The starting design is an 81-residue minibinder that lays two helices against 7-cyano-7-deazaguanine synthase from Alcanivorax borkumensis. All structures and outcomes here come from computation, not measurement.

Target sequence: MKKAVVLLSGGLDSATCLAIARDQGYACHTIAFDYGQRTRSELDAAERVSGVLGALSHRVIELGMGNIGGSALTDHSIEVPENGGDGIPVTYVPARNTVFLSLALGLAEVIDAQAIFIGVNAVDYSGYPDCRPAFIEAFQSMATLATKAGVEGRPMQIETPLMHLSKAQIIQRGVALGLDYGLTVSCYQADDHGNACGKCDSCRLRSQGFEDALVKDPTNYQ

Starting binder: MTERERLELRIERMEANMKNTYKQQERILDELREELEDAKGDEEEADELEKEIKEFKEFIKANRKFLEDYYRKLKRELREQ

Backbone model:
């Protein structure tokens, strides 16, 4: 049985990544992280998406990354911007994907998974260092050296199927796979019911993506 | 888009997902059965595979119940529109 670990935040991209992994024939195990994000509705969406897409297991790992600070997503004294900016945005959570991939690697080794799927994307999120191809390539090299499977010549692969897709292409791919994006929560400022603010960078990208894809947008807005 | 139209869209996509999920679950089960057939010279491996098949069947039953309950929830919400 071919197994994959899928990082599943409850958002549009990570849900699409799970649908792709399933379509490639993987028995999927999903992992979500409670790292001090502003709303719990993302974690609820992750559990829901995991169950709806038939993942064999779902787990939430609690992390103290919010205690480190430095991001608008984890430090409530920093405002979430309503417009995009230059450089590394304030919504960047330091070392987030490094930590997430490291824990996913541990799970992948425990269950003998052949792949780790992560919904990183350089097209819409090029300002985040831990979403870039060079970061993934470096992490893959480290993972090959650091695991029993890698030492034995069977390294698990870090799969980034969304890396070079536009938001519209991601949406078209997921709809073709039968994914209901109404399950997902992508908003940085979602309410307790998962209703989107409509104003943050994530909401703008999501809304534009549905429009560009010519796909009806199932998102509930505040 | 009206709330009724949004729920209709979600139900349509849920129906497609359930079909795909069931198909993939049956494929995985068939793969496990094939591995068990290949292991019929190794009693320890065969015993482990039989346990895995039993556990996977229990997972399928629970997951399909969850999916059916979720689907019925969406249909109930549509009726209330």
């Amino acid at each position: 049985m071919k197994k994959a670990v899928v990082l599943l935040s409850g958002g549009l991209d990570s849900a699409t990544c799970l649908a792709i992994a399933r379509d490639q024939g993987y028995a999927c195990h999903t992992i979500a992280f409670d790292y001090g994000q502003r709303t719990r509705s993302e974690l609820d969406a992750a559990e829901r998406v995991s169950g709806v897409l038939g993942a064999l297991s779902h787990r939430v790992i609690e992390l103290g990354m919010g205690n480190i600070g430095g991001s608008a997503l984890t430090d409530h004294s920093i405002e979430v911007p309503e417009n995009g900016g230059d450089g590394i945005p304030v919504t960047y959570v330091p070392a987030r994907n490094t930590v997430f991939l490291s824990l996913a690697l541990g799970l992948a080794e425990v269950i003998d998974a052949q792949a780790i799927f992560i919904g990183v994307n350089a097209v819409d999120y090029s300002g985040y260092p831990d979403c870039r191809p060079a970061f993934i390539e470096a992490f893959q090299s480290m993972a090959t050296l650091a695991t029993k499977a890698g030492v034995e010549g069977r390294p698990m692969q870090i799969e980034t199927p969304l890396m070079h897709l536009s938001k519209a292409q991601i949406i078209q791919r997921g709809v073709a796979l039968g994914l209901d994006y109404g399950l997902t929560v992508s908003c940085y400022q979602a309410d307790d019911h998962g209703n989107a603010c409509g104003k943050c960078d994530s909401c703008r990208l999501r809304s534009q993506g549905f429009e560009d894809a010519l796909v009806k947008d199932p998102t509930n807005y505040q | 888009m009206t709330e009724r139209e949004r729920l209709e869209l979600r139900i349509e996509r849920m129906e497609a997902n359930m079909k795909n999920t069931y198909k993939q679950q049956e494929r995985i089960l068939d793969e496990l059965r094939e591995e068990l057939e290949d292991a019929k010279g190794d009693e320890e491996e065969a015993d482990e595979l039989e346990k895995e098949i039993k556990e996977f069947k229990e997972f399928i039953k629970a997951n399909r119940k969850f999916l059916e309950d979720y689907y019925r929830k969406l249909k109930r919400e549509l009726r209330e529109q």

On the binder's first helix, Arg10 forms a salt bridge with target Asp180, Asn17 and Thr21 hydrogen-bond to target Arg22, and Ile28 and Leu32 rest against target Met1. On the second, Phe56, Phe59, Phe66 and Leu67 cover a patch around target Val52 and Leu56. Each mutant is built from, and compared with, the best design so far, called the incumbent.

The predicted affinity with tryptophan in place of Phe59 trails that of the incumbent. The larger ring keeps contact with target Ala55 and Leu56, reaches Gly54 and hydrogen-bonds to the Leu56 backbone, while binder Ile28 loses target Met1. These contacts do not clearly explain the decline, and Phe59 stays.

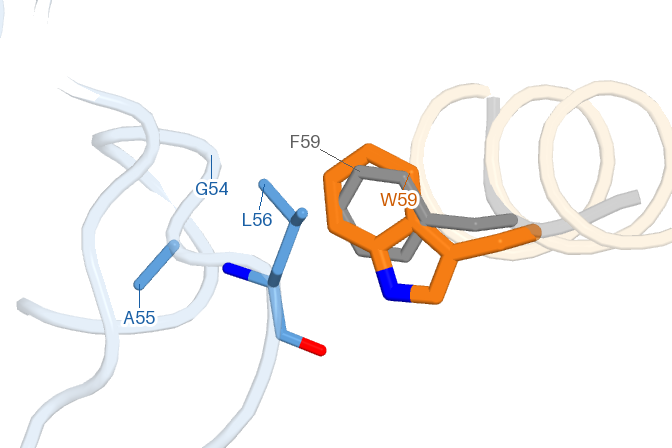
Tryptophan in place of Phe59 near target Gly54, Ala55 and Leu56, with the old side chain gray, the new one orange and target residues blue. Throughout, dashed lines are the polar contacts of just the one model drawn; only those that persist from model to model count as bonds in the text.

Carrying lysine in place of Arg27, the binder is expected to attach about as firmly as before. The arginine only grazes target Gly25, and the lysine keeps the charge without finding a lasting partner, so little seems to be at stake. The incumbent stands.

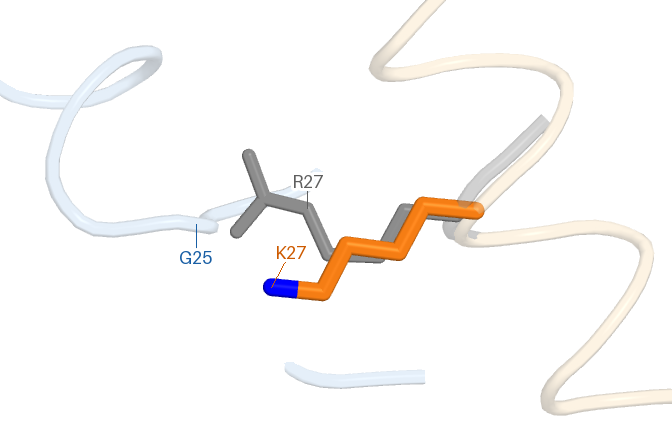
Lysine in place of Arg27, with target Gly25.

Asparagine in place of Arg10, with leucine in place of Phe59, makes the binder far inferior in predicted binding. The mutant cannot be placed reliably on the target and is dropped. Losing the salt bridge to target Asp180 is a plausible cause, but so is shrinking the side chain over target Ala55 and Leu56.

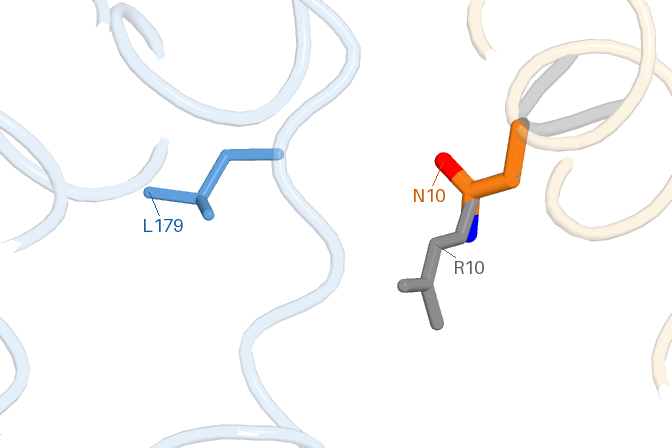
Asparagine in place of Arg10, with target Leu179 and the old binder overlaid on the new pose.

For asparagine in place of Gln24 and leucine in place of Ile28, the prediction is essentially no effect. Binder residue 24 still lies against target Arg22, and residue 28 against target Met1 and Ala27. Both mutations conserve the side chain's chemistry, and neither is adopted from this mutant.

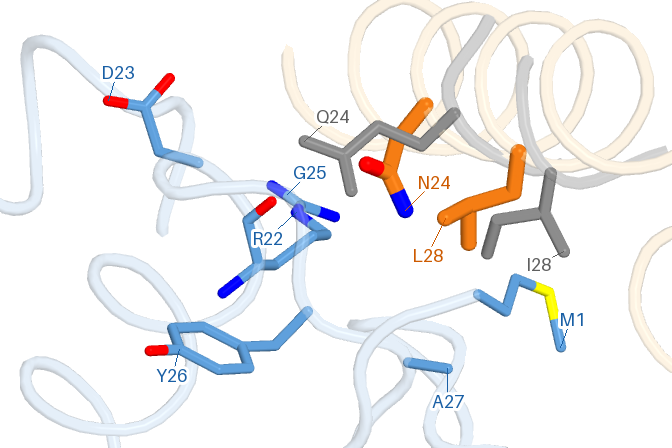
Asparagine in place of Gln24 and leucine in place of Ile28, with target Met1, Arg22 and Ala27.

The computed effect of phenylalanine in place of Thr21 is that binding gets far weaker. Threonine hydrogen-bonds to target Arg22 in the middle of the interface, whereas the mutant has no trustworthy binding arrangement. The ring's bulk, the missing hydroxyl or both may be responsible. Thr21 stays.

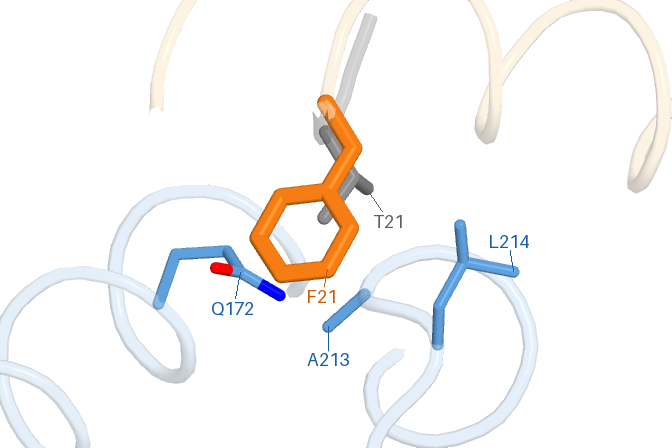
Phenylalanine in place of Thr21, with target Gln172, Ala213 and Leu214 and the old binder overlaid on the new pose.

Glutamine in place of Arg10 is evaluated with tryptophan in place of Asn63, and the computed call is strongly unfavorable. The binder sits differently. Its Gln10 touches target Gly178 and Asp180 without a salt bridge, and Trp63 leans on target Ser50 and Gly51 without asparagine's hydrogen bond to the Gly51 backbone. Either lost bond might have helped position the binder, and the pair is discarded.

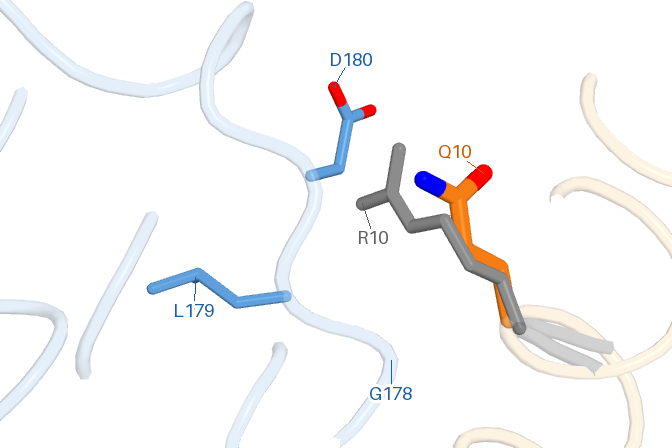
Glutamine in place of Arg10, with target Gly178, Leu179 and Asp180 and the old binder overlaid on the new pose.

The modelled affinity conferred by histidine in place of Arg13 and arginine in place of Gln24 falls below the incumbent's. His13 keeps contact with target Asp180. Arg24 hydrogen-bonds to the backbones of target Arg22 and Tyr26 but brings its positive charge close to that of Arg22, and some contacts with target Met1 and Leu56 disappear. Repulsion may contribute, although the two mutations cannot be separated. Neither is kept.

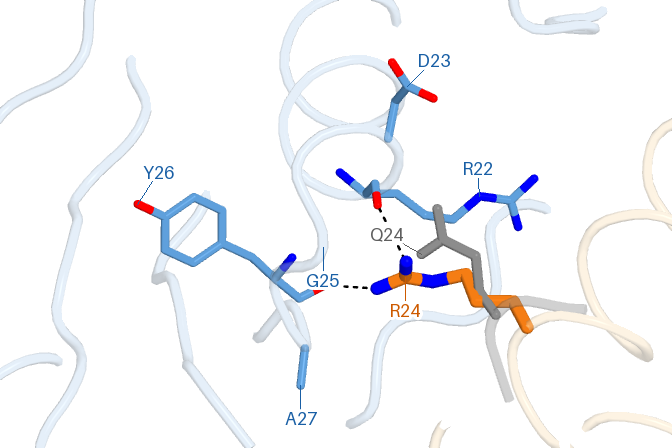
Arginine in place of Gln24, with target Arg22, Gly25 and Tyr26.

With tyrosine in place of Arg13 and glutamine in place of Asn17, the binder is predicted to hold on with about equal firmness. Tyr13 still meets target Asp180. Gln17 preserves the hydrogen bond to target Arg22 and exchanges one to the Val52 backbone for bonds to the backbones of target Leu177 and Gly178. The rearrangement brings no evident benefit, so the incumbent remains.

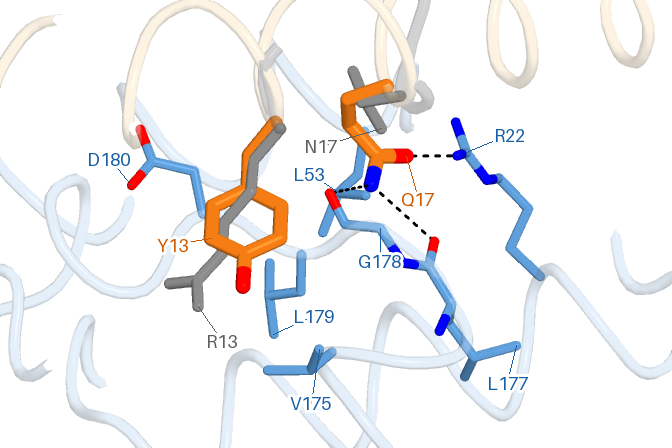
Tyrosine in place of Arg13 and glutamine in place of Asn17, with target Arg22, Leu177, Gly178 and Asp180.

Leucine in place of Thr21, with histidine in place of Tyr70, leaves the binder far inferior to the incumbent in modelled binding. No dependable placement on the target emerges. Leucine cannot supply threonine's hydrogen bond to target Arg22, echoing the phenylalanine mutant, though changing the ring against target Arg48 and Leu183 may also be responsible. Neither mutation is kept.

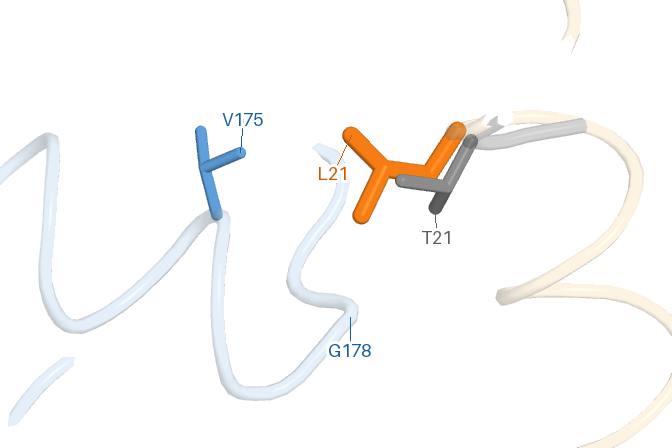
Leucine in place of Thr21, with target Val175 and Gly178 and the old binder overlaid on the new pose.

For glutamine in place of Arg13 and glutamate in place of Lys57, the prediction is favorable. Where arginine simply lies against target Asp180, Gln13 also hydrogen-bonds to the backbones of target Val175 and Leu179. An amide may suit this exposed backbone because it can both donate and accept hydrogen bonds. Binder residue 57 has no persistent target contact in either form, yet its charge reversal could also matter. This mutant becomes the incumbent, carrying both mutations forward.

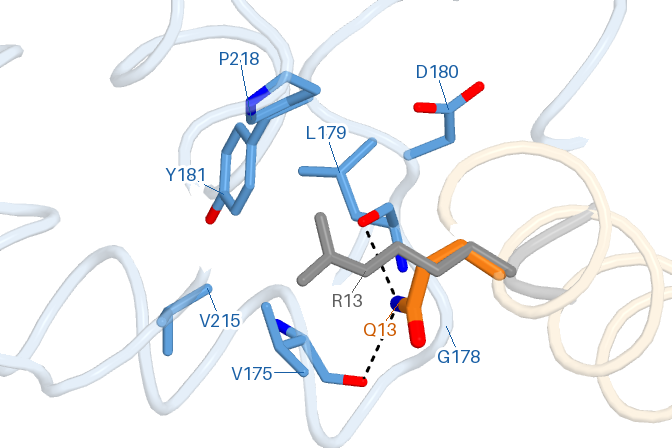
Glutamine in place of Arg13, with target Val175, Leu179 and Asp180.

The expected effect of asparagine in place of Gln24, now on its own, is slightly stronger binding. The shorter amide still touches target Arg22 and bonds to the Tyr26 backbone, giving up a bond to the Arg22 backbone while reaching Gly25. Binder Arg27 gains a bond to the backbone of target Asp23. The mutation is kept, though its earlier neutral showing alongside Leu28 suggests that the small benefit depends on context.

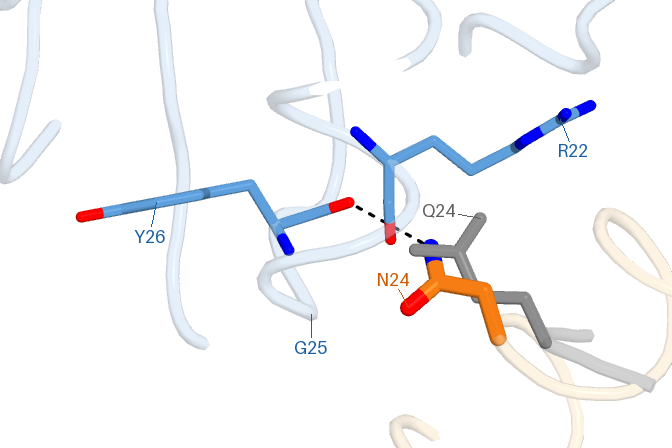
Asparagine in place of Gln24, with target Arg22, Gly25 and Tyr26.

Leucine in place of Gln13 is assessed with glutamate in place of Asn20, and the computed call is neutral. Leu13 stays against target Asp180 but loses the backbone bonds. Glu20 gives up a bond to the backbone of target Leu177 and sits near the like-charged target Asp23. The contacts do not explain this tolerance, which suggests that Gln13's bonds are not essential. The incumbent is unchanged.

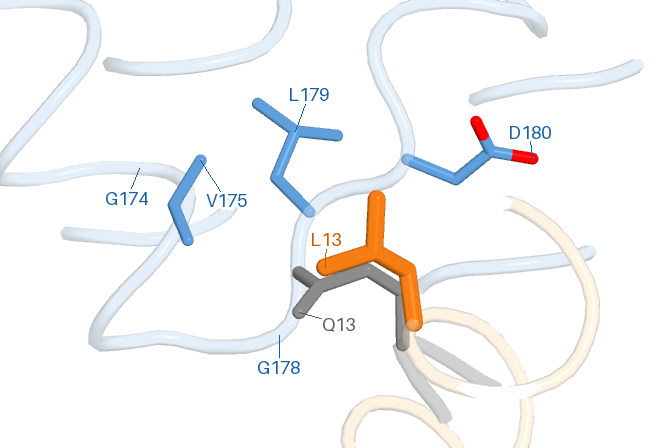
Leucine in place of Gln13, with target Val175, Leu179 and Asp180.

The predicted affinity with phenylalanine in place of Gln13 and tryptophan in place of Glu52 lags far behind the incumbent's. Phe13 covers target Val175 and Gly178 through Asp180 without hydrogen bonds, and Trp52 adds target Leu56 to the existing contact with target Met1. Since leucine and tyrosine at binder position 13 are tolerated in other mutants, neither lost bonds nor ring size alone seems to account for the drop. Trp52 may share the blame, and both are rejected.

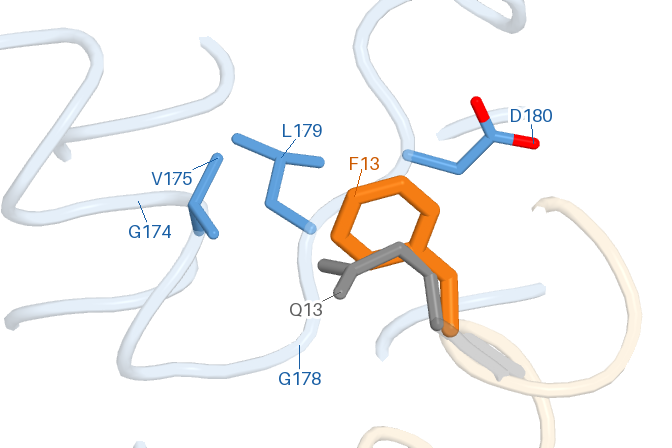
Phenylalanine in place of Gln13, with target Val175, Gly178, Leu179 and Asp180.

Carrying phenylalanine in place of Leu9 and leucine in place of Asn20, the binder is expected to attach slightly more firmly. Leu9 only brushes target Lys216, whereas Phe9 settles against both Val215 and Lys216. Leu20 trades a backbone hydrogen bond for nonpolar contact with target Leu177. Either mutation may help by burying more hydrophobic surface, and both join the incumbent.

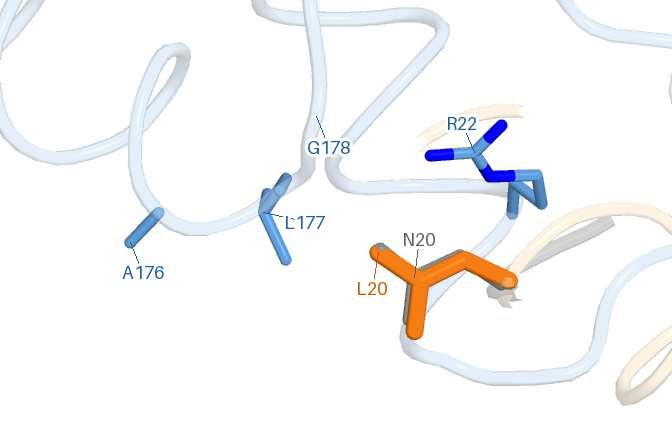
Leucine in place of Asn20, with target Arg22 and Leu177.

For methionine in place of Gln25, the prediction is no appreciable effect. Methionine reaches target Gly54 where glutamine has no regular partner, but binder Glu52 and Phe56 lose touch with target Met1. The gains and losses may cancel, and Gln25 stays.

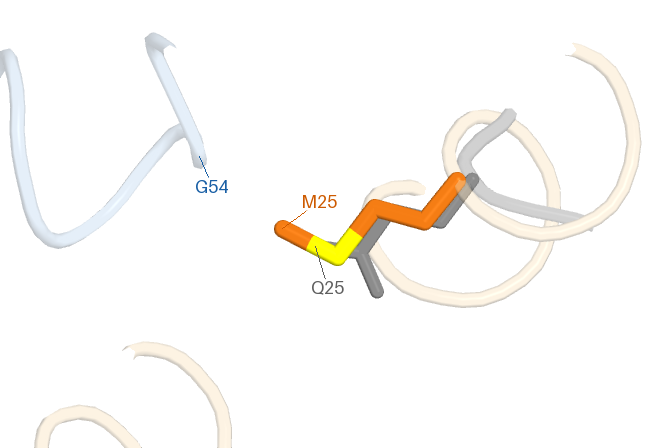
Methionine in place of Gln25, with target Gly54.

The best design overall carries Phe9, Gln13, Leu20, Asn24 and Glu57. It is predicted to bind far better than the starting design, with a confidently modelled interface.

Final binder: MTERERLEFRIEQMEANMKLTYKNQERILDELREELEDAKGDEEEADELEKEIKEFEEFIKANRKFLEDYYRKLKRELREQ

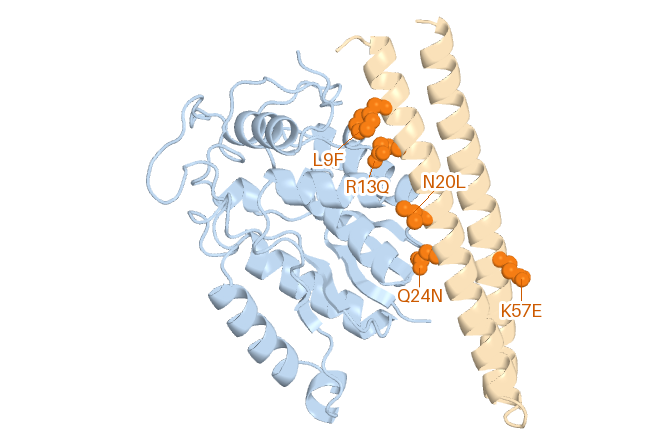
The final complex, with the target pale blue, the binder pale orange and side chains that differ from the start as orange spheres.

The predictions favor a binder that pairs polar anchors with hydrophobic cover. On the first helix, that means Arg10 opposite target Asp180, and an amide at position 17 with the small, polar Thr21 at target Arg22. Gln13 and Asn24 suit exposed target backbone, while Phe9 and Leu20 together add a slight benefit near target Val215 and Leu177. The gain with Gln13 is seen only alongside Glu57. On the second helix, the favored design keeps Phe56, Phe59, Phe66 and Leu67 over the patch around target Val52 and Leu56, with Asn63 bonded to the backbone of target Gly51.

The clearest things to avoid are a bulky hydrophobe at binder position 21 and tryptophan at 59. Paired mutations also caution against removing Arg10, putting positive charge beside target Arg22, and combining Phe13 with Trp52.